Antibody edits against a Gluconobacter helix-turn-helix transcriptional regulator

The antibody Fv studied here covers a surface of a Gluconobacter helix-turn-helix transcriptional regulator where a helical face adjoins two strands and their connecting loop. The patch mixes nonpolar side chains with positively charged ones.

Target sequence: MGEALEQLLTAQEVADKLRTTPSNLYRKIKAGKFPAPIQLSIRCVRWRESDVVEWLNNLPTSVPSEADLELA

Starting antibody: VH: QVQLVQSGAEVKKPGSSVKVSCKASGGNFDDYIIHWVRQAPGQGLEWMGGILPIFDRTDYNQRFKGRVTITADESTSTAYMELSSLRSEDTAVYYCARDPAVTDHEHGLDYWGQGTLVTVSS VL: DIVMTQTPLSLSVTPGQPASISCRSSQSLLGSDGKNELHWYLQKPGQSPQLLIYFASNRYSGVPDRFSGSGSGTDFTLKISRVEAEDVGVYYCMQTVGIIVTFGQGTKLEIK

Co-folded model of the target and the binder:
């Protein structure tokens, strides 16, 4: 009941954690490859930190394919 | 270079509709909010609403809700504002303006279109 | 809606003299990230508005350093240290803290 509010992250904060840019992040979202943000308004999009962490934790840790290695 | 080019001036009769276009070039259209702002002759600026194209999210000034429809076409990098049930007091210059609020470079409305004069007269 | 009130509504200034324009809001413009979401625009005669100052005090690219903004919360000021002929036009403050964006009424700057 008196717990701190969950941190909401901006697009830049999320992008920094993923070492990418907000534009790349939005392309991932459009492709269904990243969770959609909470849209408080057209000027205010945010992610729950827990949703980002959950997404990271659910990424496969498989041996990269030859195509994936060429991308990296 | 970012540029917003709007459709040309229009003369309309009361009760009709107008649809103004705003074509963006020199930037990534999907990531920027496009706002619509009007200015009646000799008057100040009035925000009508805006769209964030990547999520197809719109917000409207409640004074215009029900008469204003804002849309975007990502394939042509063009936003549209349609105002219906026109009245003489809708005579104004209508501007589109870009807002980078959801990008790396947050500013106010940094680039504006040239404006579109809509004249409503009987 | 957040009401934005500018004073004065009209200002006549001798070239080379300073000018000061006030903008008061009906609610705090301080966003949750600590930024004052107050912006200043100039509309020169016959032109579209152009951005001068964003987030209360940051000069936009290409804006001369004779323009400065200050203030916090509900009270904001735009200052021009030495008015030049090219500064004539109507100055607007604008807030983006609310979902509904609102402008002040405008301040017309003229040269004496």
């Amino acid at each position: 009941m008196g717990e701190a509010l969950e941190q909401l992250l901006t697009a830049q904060e999320v992008a920094d954690k993923l070492r990418t840019t907000p534009s790349n992040l939005y392309r991932k979202i459009k492709a269904g490859k990243f969770p959609a943000p909470i849209q408080l308004s057209i000027r205010c999009v945010r992610w729950r930190e827990s949703d980002v962490v959950e997404w990271l934790n659910n990424l496969p840790t498989s041996v990269p394919s030859e195509a994936d290695l060429e991308l990296a | 270079q970012v540029q917003l080019v709007q459709s040309g001036a229009e003369v309309k009769k009361p009760g009709s509709s107008v649809k103004v276009s705003c074509k963006a070039s020199g930037g990534n259209f999907d990531d920027y909010i496009i706002h619509w702002v009007r200015q009646a002759p000799g008057q100040g600026l009035e925000w009508m609403g805006g769209i964030l194209p990547i999520f197809d999210r719109t917000d409207y000034n409640q004074r215009f809700k029900g008469r204003v429809t804002i849309t975007a076409d990502e394939s042509t990098s063009t936003a549209y504002m349609e105002l219906s049930s026109l009245r003489s007091e809708d005579t104004a210059v209508y501007y589109c303006a870009r807002d980078p609020a959801v990008t790396d470079h947050e500013h106010g409305l940094d680039y504006w279109g040239q404006g579109t004069l809509v004249t409503v007269s009987s | 809606d957040i009401v934005m009130t500018q004073t004065p509504l009209s200002l006549s200034v001798t070239p080379g003299q300073p000018a000061s324009i006030s903008c008061r809001s009906s609610q705090s413009l301080l966003g949750s990230d600590g930024k004052n979401e107050l912006h200043w625009y100039l509309q020169k005669p016959g032109q579209s508005p152009q951005l001068l100052i964003y987030f209360a005090s940051n000069r936009y690219s290409g804006v001369p350093d004779r323009f400065s903004g200050s203030g916090s919360g509900t009270d904001f000021t735009l200052k021009i240290s030495r008015v030049e002929a090219e500064d004539v036009g109507v100055y607007y403050c604008m807030q983006t803290v609310g979902i509904i964006v609102t402008f002040g009424q405008g301040t017309k700057l003229e040269i004496k």

All structures and outcomes here are computed predictions, not experimental measurements. Numbering runs sequentially along each chain. Antibody residues are marked heavy-chain or light-chain, and unmarked residues belong to the target. Each mutant is compared with the parent sequence, the best design so far.

Problem 1. Up, down, or flat: how is heavy-chain N28I predicted to affect binding? Solution. Up. The CDR-H1 asparagine only grazes the target's Ser23, and isoleucine makes no lasting contact, so the contacts do not explain the gain. The edit is kept.

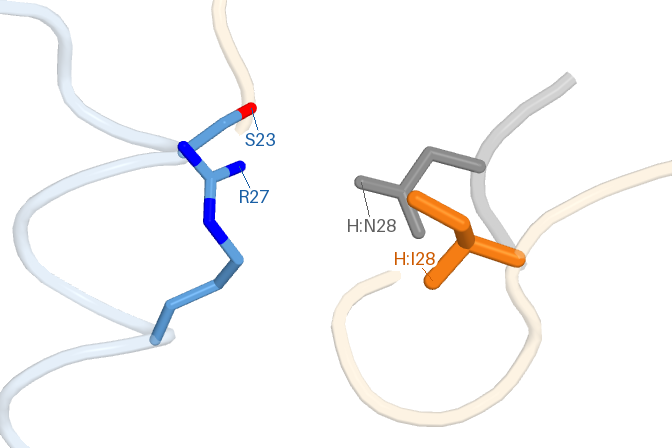
Heavy-chain N28I is shown with target Ser23 and Arg27, with the old side chain gray, the new one orange and the target's residues blue. Each close-up shows one of several predicted models, with close polar atoms joined by dashes; only those that persist from model to model count as bonds in the text.

Problem 2. Would heavy-chain D56G with V102L hurt the predicted grip on the target? Solution. No, they would improve it. In CDR-H3, heavy-chain Leu102 retains the backbone hydrogen bond to Tyr26 and the contact with Arg43, but now rests against Val45 in place of Tyr26. Heavy-chain Ala101 leaves Arg43, and heavy-chain position 56, in CDR-H2, has no stable contact before or after. Leucine's longer reach may help, though neither edit is tested alone. Both carry forward.

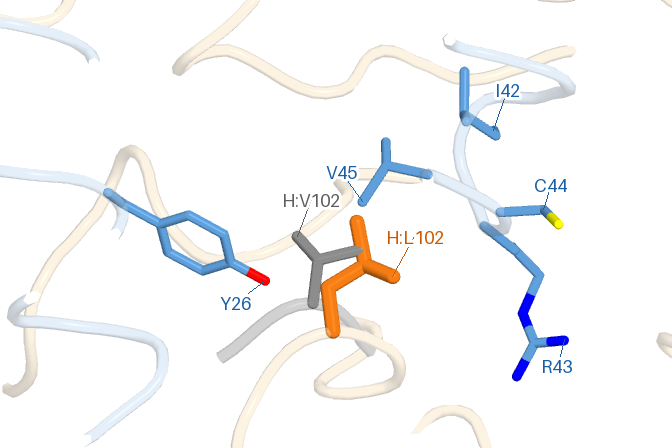
Heavy-chain V102L is shown with target Tyr26, Arg43 and Val45.

Problem 3. Predict the direction in which heavy-chain D99P shifts affinity. Solution. Downward; predicted affinity drops. Proline removes this CDR-H3 aspartate's salt bridge to Arg43. Heavy-chain Leu102 also trades its contacts for Pro22, suggesting a rearranged loop, and a new salt bridge from heavy-chain Asp104 to Arg46 apparently cannot compensate. The parent sequence stands.

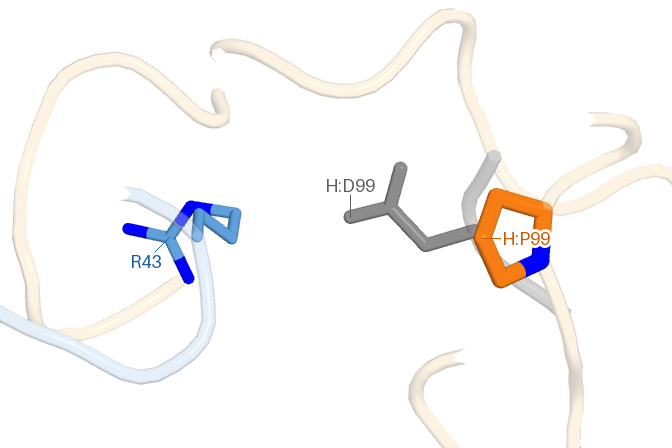
Heavy-chain D99P is shown with target Arg43.

Problem 4. True or false: heavy-chain D104E with E106R would boost predicted affinity. Solution. True, it goes up in the model. In CDR-H3, heavy-chain Asp104 only brushes Gln12 and Pro22. Glutamate, one carbon longer, lies against Thr21 and Pro22 and hydrogen-bonds to the Ser23 backbone, while heavy-chain Asp31 loses its bond to Ser23. Heavy-chain position 106 makes no lasting contact either way, so glutamate's reach is a plausible but unproven explanation. Both edits are kept.

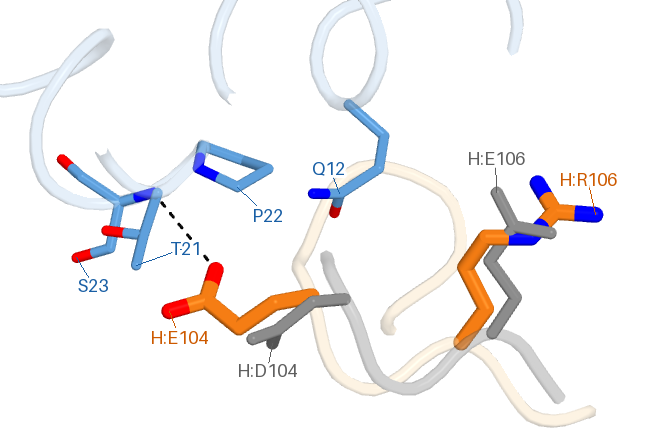
Heavy-chain D104E and E106R are shown with target Gln12, Thr21, Pro22 and Ser23.

Problem 5. Should we expect heavy-chain F55L with L102H to leave binding intact, or change it? Solution. Expect a change for the worse. Heavy-chain Phe55, in CDR-H2, spans Tyr26, Ile29, Pro37, Gln39 and Val45, whereas the smaller leucine reaches only Pro37 and Gln39. The histidine hydrogen-bonds to Tyr26 and the Ile42 backbone, but heavy-chain Asp31 loses its salt bridge to Arg27. Lost packing may outweigh the polar gains, although the two edits cannot be separated. Neither is kept.

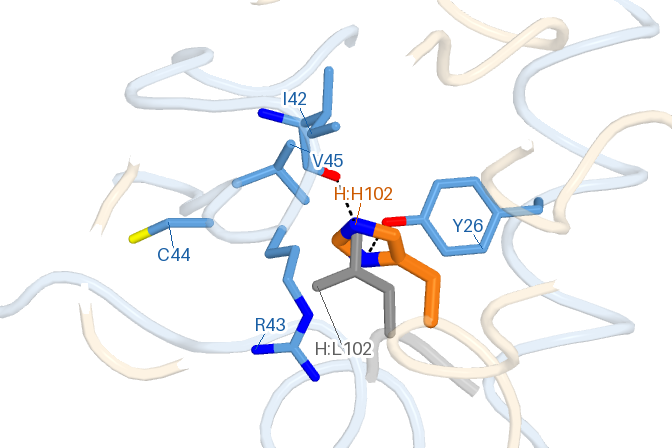
Heavy-chain L102H is shown with target Tyr26, Ile42, Arg43 and Val45.

Problem 6. Up, down, or flat: how does heavy-chain D99T affect modelled binding? Solution. Down, by a wide margin. Neutral threonine cannot replace the salt bridge to Arg43, and heavy-chain Leu102 loses its backbone bond to Tyr26. Since threonine and proline both fall short, the missing carboxylate is a likelier cause than proline's rigidity alone. The edit is dropped.

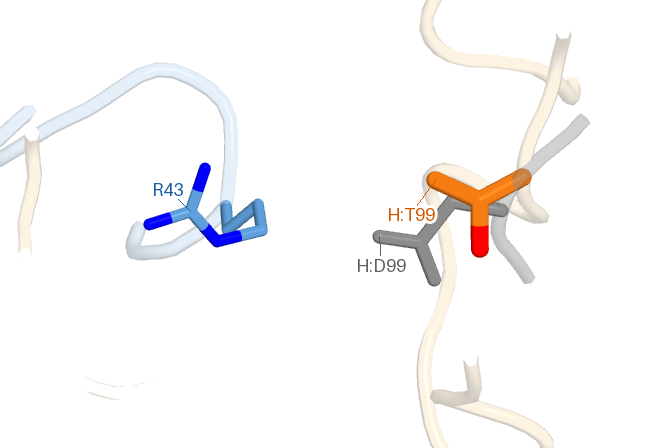
Heavy-chain D99T is shown with target Arg43.

Problem 7. Would heavy-chain F55Y hurt the antibody's grip? Solution. Yes, it is predicted to weaken binding greatly. Tyrosine holds Pro37 and Gln39 but loses Tyr26, Ile29 and Val45. Salt bridges from heavy-chain Asp31 to Arg27 and from heavy-chain Glu74 to Lys30 also disappear. The added hydroxyl probably fits poorly in this largely nonpolar site. Phenylalanine stays.

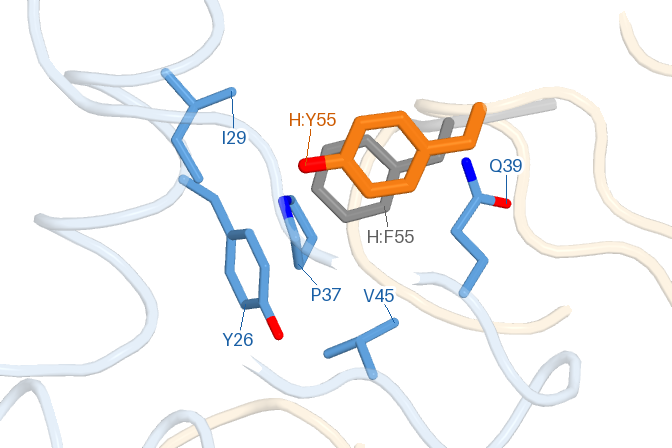
Heavy-chain F55Y is shown with target Tyr26, Ile29, Pro37, Gln39 and Val45.

Problem 8. Predict the direction in which heavy-chain L109F shifts affinity. Solution. Neither direction; computed affinity is about the same. Neither side chain engages the target from this CDR-H3 position, which may be why the extra bulk matters little. The parent sequence stands.

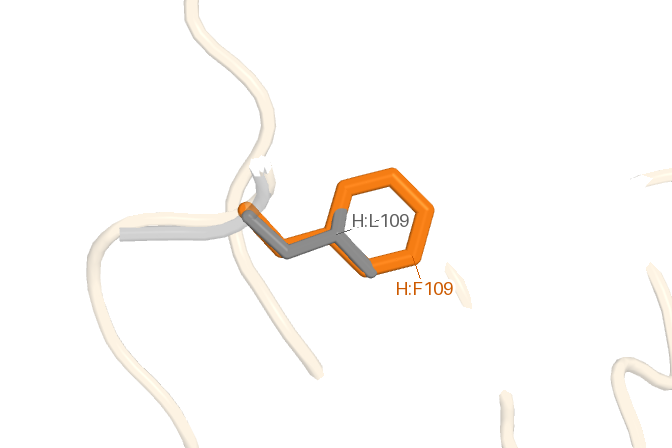
Heavy-chain L109F is shown, with no target residue near enough to draw.

Problem 9. True or false: heavy-chain D99P with L102I would boost affinity. Solution. False; predicted affinity falls sharply. Arg43 loses its salt bridges to both heavy-chain Asp99 and light-chain Glu37. The isoleucine sits against Pro22 and Tyr26 without leucine's backbone bond, and heavy-chain Glu104 lets go of Pro22 and Ser23. The proline is unfavorable alone, and isoleucine's branching near the backbone may disturb the loop further. Neither edit is kept.

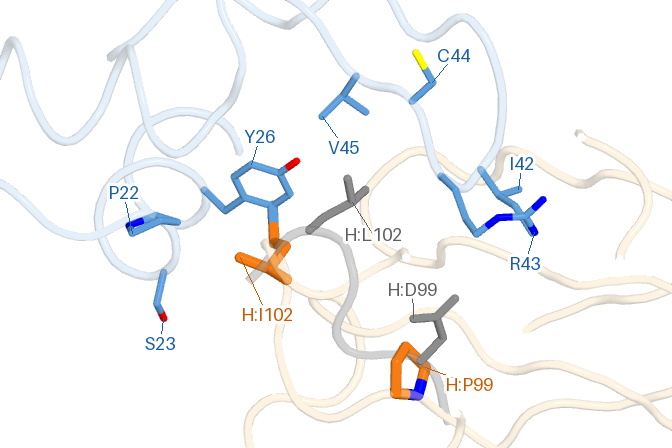
Heavy-chain D99P and L102I are shown with target Pro22, Tyr26, Arg43 and Val45.

Problem 10. Should we expect heavy-chain D99P with L102P to leave binding intact, or change it? Solution. Expect a large change for the worse. Both salt bridges to Arg43 vanish again, as does the hold of heavy-chain Glu104 on Pro22 and Ser23. Heavy-chain Pro102 merely skims Ser23, where leucine engaged Tyr26, Arg43 and Val45. Two prolines probably force CDR-H3 into a less suitable shape. Both are discarded.

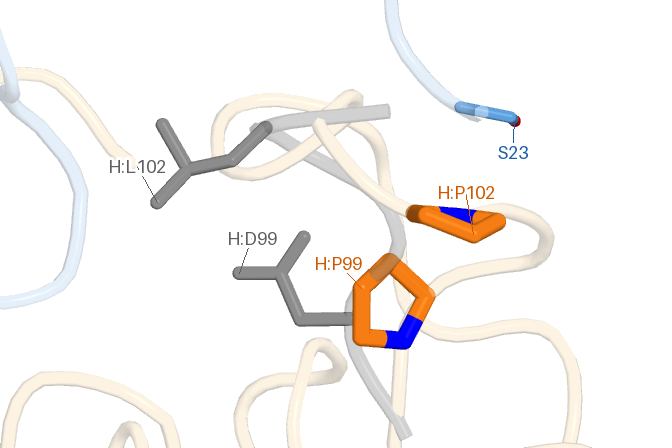
Heavy-chain D99P and L102P are shown with target Ser23, with the old binder laid onto the new pose.

Problem 11. Up, down, or flat: how does heavy-chain D31M with I54Y affect predicted binding? Solution. Down, steeply. Methionine in CDR-H1 keeps the contact with Tyr26 but cannot pair with Arg27. Tyrosine in CDR-H2 exchanges Tyr26 for Ile29 and adds a hydrogen bond to the Lys30 backbone, while neighboring heavy-chain Phe55 also loses Tyr26. Lost charge, crowding or both could be responsible. The parent sequence stands.

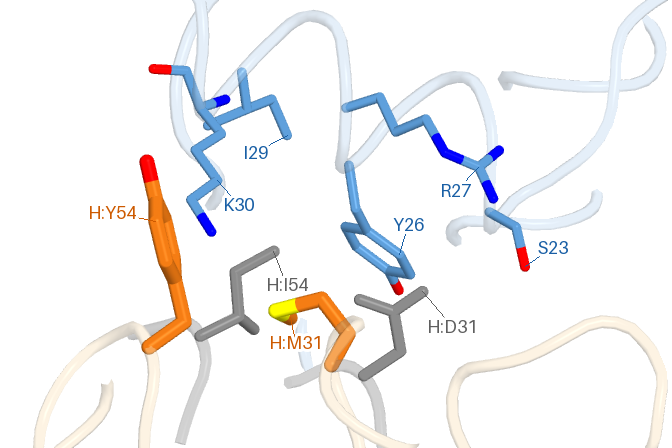
Heavy-chain D31M and I54Y are shown with target Tyr26, Arg27, Ile29 and Lys30.

Problem 12. Would heavy-chain F55M with light-chain T96Y hurt the grip? Solution. Yes, modelled binding is much weaker. Methionine keeps all of phenylalanine's partners except Val45. In CDR-L3, tyrosine retains the backbone hydrogen bond to Arg43 but loses the one from threonine's hydroxyl. Heavy-chain Arg106 also comes close to Arg43, where their like charges may repel. Either edit could contribute, and neither is kept.

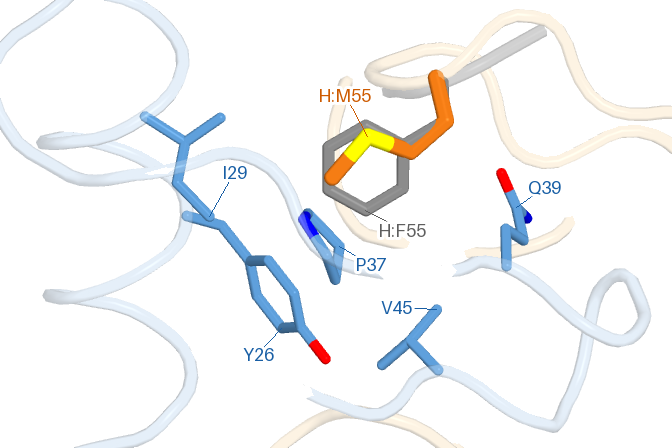
Heavy-chain F55M is shown with target Tyr26, Ile29, Pro37, Gln39 and Val45.

Problem 13. Predict the direction in which heavy-chain E104I with light-chain T96Q shifts affinity. Solution. Downward; expected affinity drops a long way. Isoleucine touches Pro22 but gives up Thr21 and the bond to the Ser23 backbone. Glutamine, like tyrosine before it, loses threonine's side-chain bond to Arg43, and heavy-chain Arg106 again approaches that positive charge. Each edit removes a hydrogen bond, so both may share in the loss. The pair is dropped.

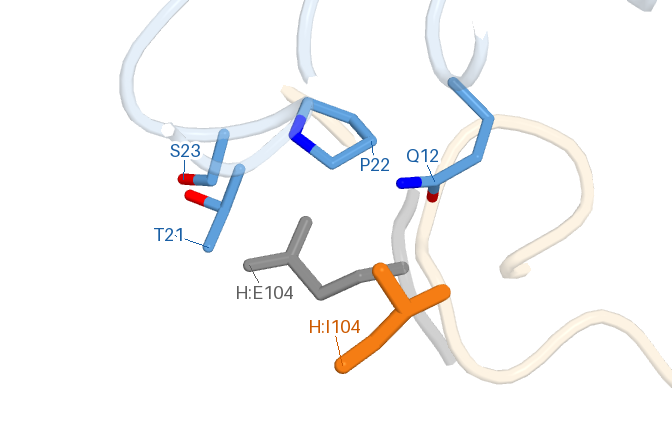
Heavy-chain E104I is shown with target Gln12, Thr21, Pro22 and Ser23.

Problem 14. True or false: heavy-chain L52Y would boost affinity. Solution. False; computed affinity goes down. This CDR-H2 leucine nestles against Ile42, whereas tyrosine only grazes Ile42 and Tyr26. Heavy-chain Phe55 also loses Val45, suggesting that the larger ring upsets local packing despite new hydrogen bonds elsewhere. Leucine stays.

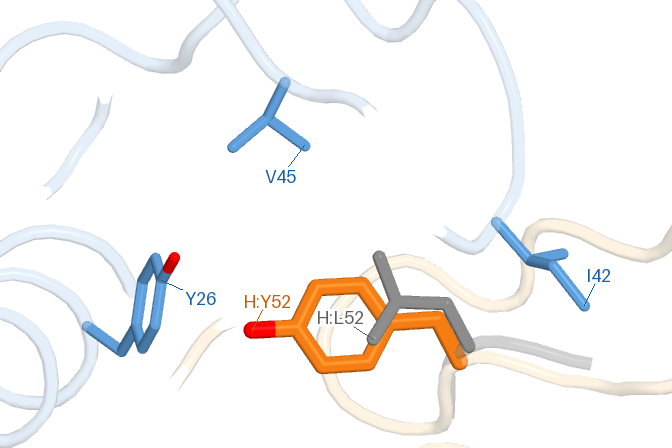
Heavy-chain L52Y is shown with target Tyr26, Ile42 and Val45.

Problem 15. Should we expect heavy-chain R57Q to leave binding intact, or change it? Solution. Expect it to stay roughly intact. Glutamine loses this CDR-H2 arginine's hydrogen bonds to the backbone of Gln39 and Leu40 but still lies along Gln39, Ser41 and Ile42. Packing seems to matter more here than those bonds. With no clear gain, the parent sequence stands.

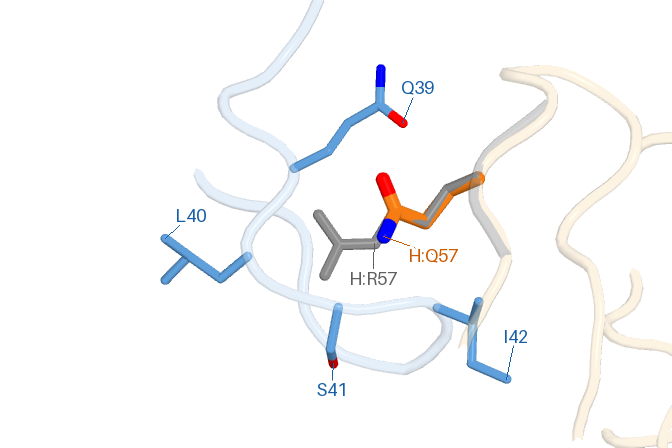
Heavy-chain R57Q is shown with target Gln39, Leu40, Ser41 and Ile42.

Problem 16. Up, down, or flat: how does heavy-chain D59N affect predicted binding? Solution. Down. Asparagine preserves this CDR-H2 position's hydrogen bond to the Ile42 backbone but loses contact with Ser41, and heavy-chain Arg57 loses its bond to Gln39. Aspartate's charge may help organize this edge of the interface. The edit is not kept.

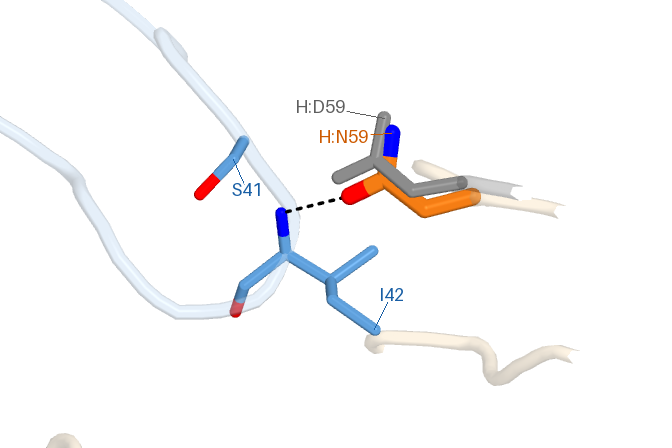
Heavy-chain D59N is shown with target Ser41 and Ile42.

The best design is mutant 4, carrying heavy-chain N28I, D56G, V102L, D104E and E106R. It is predicted to bind far better than the starting antibody, with a confidently modelled interface.

Final antibody: VH: QVQLVQSGAEVKKPGSSVKVSCKASGGIFDDYIIHWVRQAPGQGLEWMGGILPIFGRTDYNQRFKGRVTITADESTSTAYMELSSLRSEDTAVYYCARDPALTEHRHGLDYWGQGTLVTVSS VL: DIVMTQTPLSLSVTPGQPASISCRSSQSLLGSDGKNELHWYLQKPGQSPQLLIYFASNRYSGVPDRFSGSGSGTDFTLKISRVEAEDVGVYYCMQTVGIIVTFGQGTKLEIK

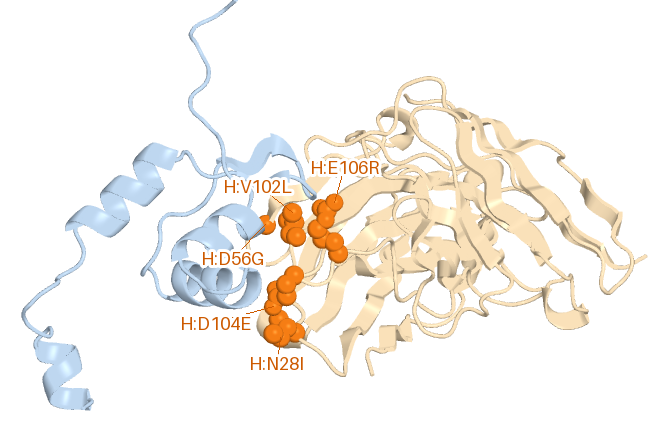
The final complex is shown with the target pale blue, the binder pale orange and the side chains that differ from the start as orange spheres.

The predictions favor a binder that surrounds the target's Arg43 with acidic and hydrogen-bonding partners: heavy-chain Asp99, light-chain Glu37 and light-chain Thr96, of which only the first is tested alone. They also favor heavy-chain Phe55 on the patch around Tyr26, Ile29 and Val45, with heavy-chain Leu52 and heavy-chain Asp59 against Ile42. Paired edits give more tentative support to leucine at heavy-chain position 102, glutamate at heavy-chain position 104 and an acid facing Arg27. Heavy-chain positions 57 and 109 tolerate the replacements tried. The predictions disfavor removing the acid at heavy-chain position 99, placing prolines at the CDR-H3 sites tested, and putting tyrosine into the nonpolar contacts of CDR-H2.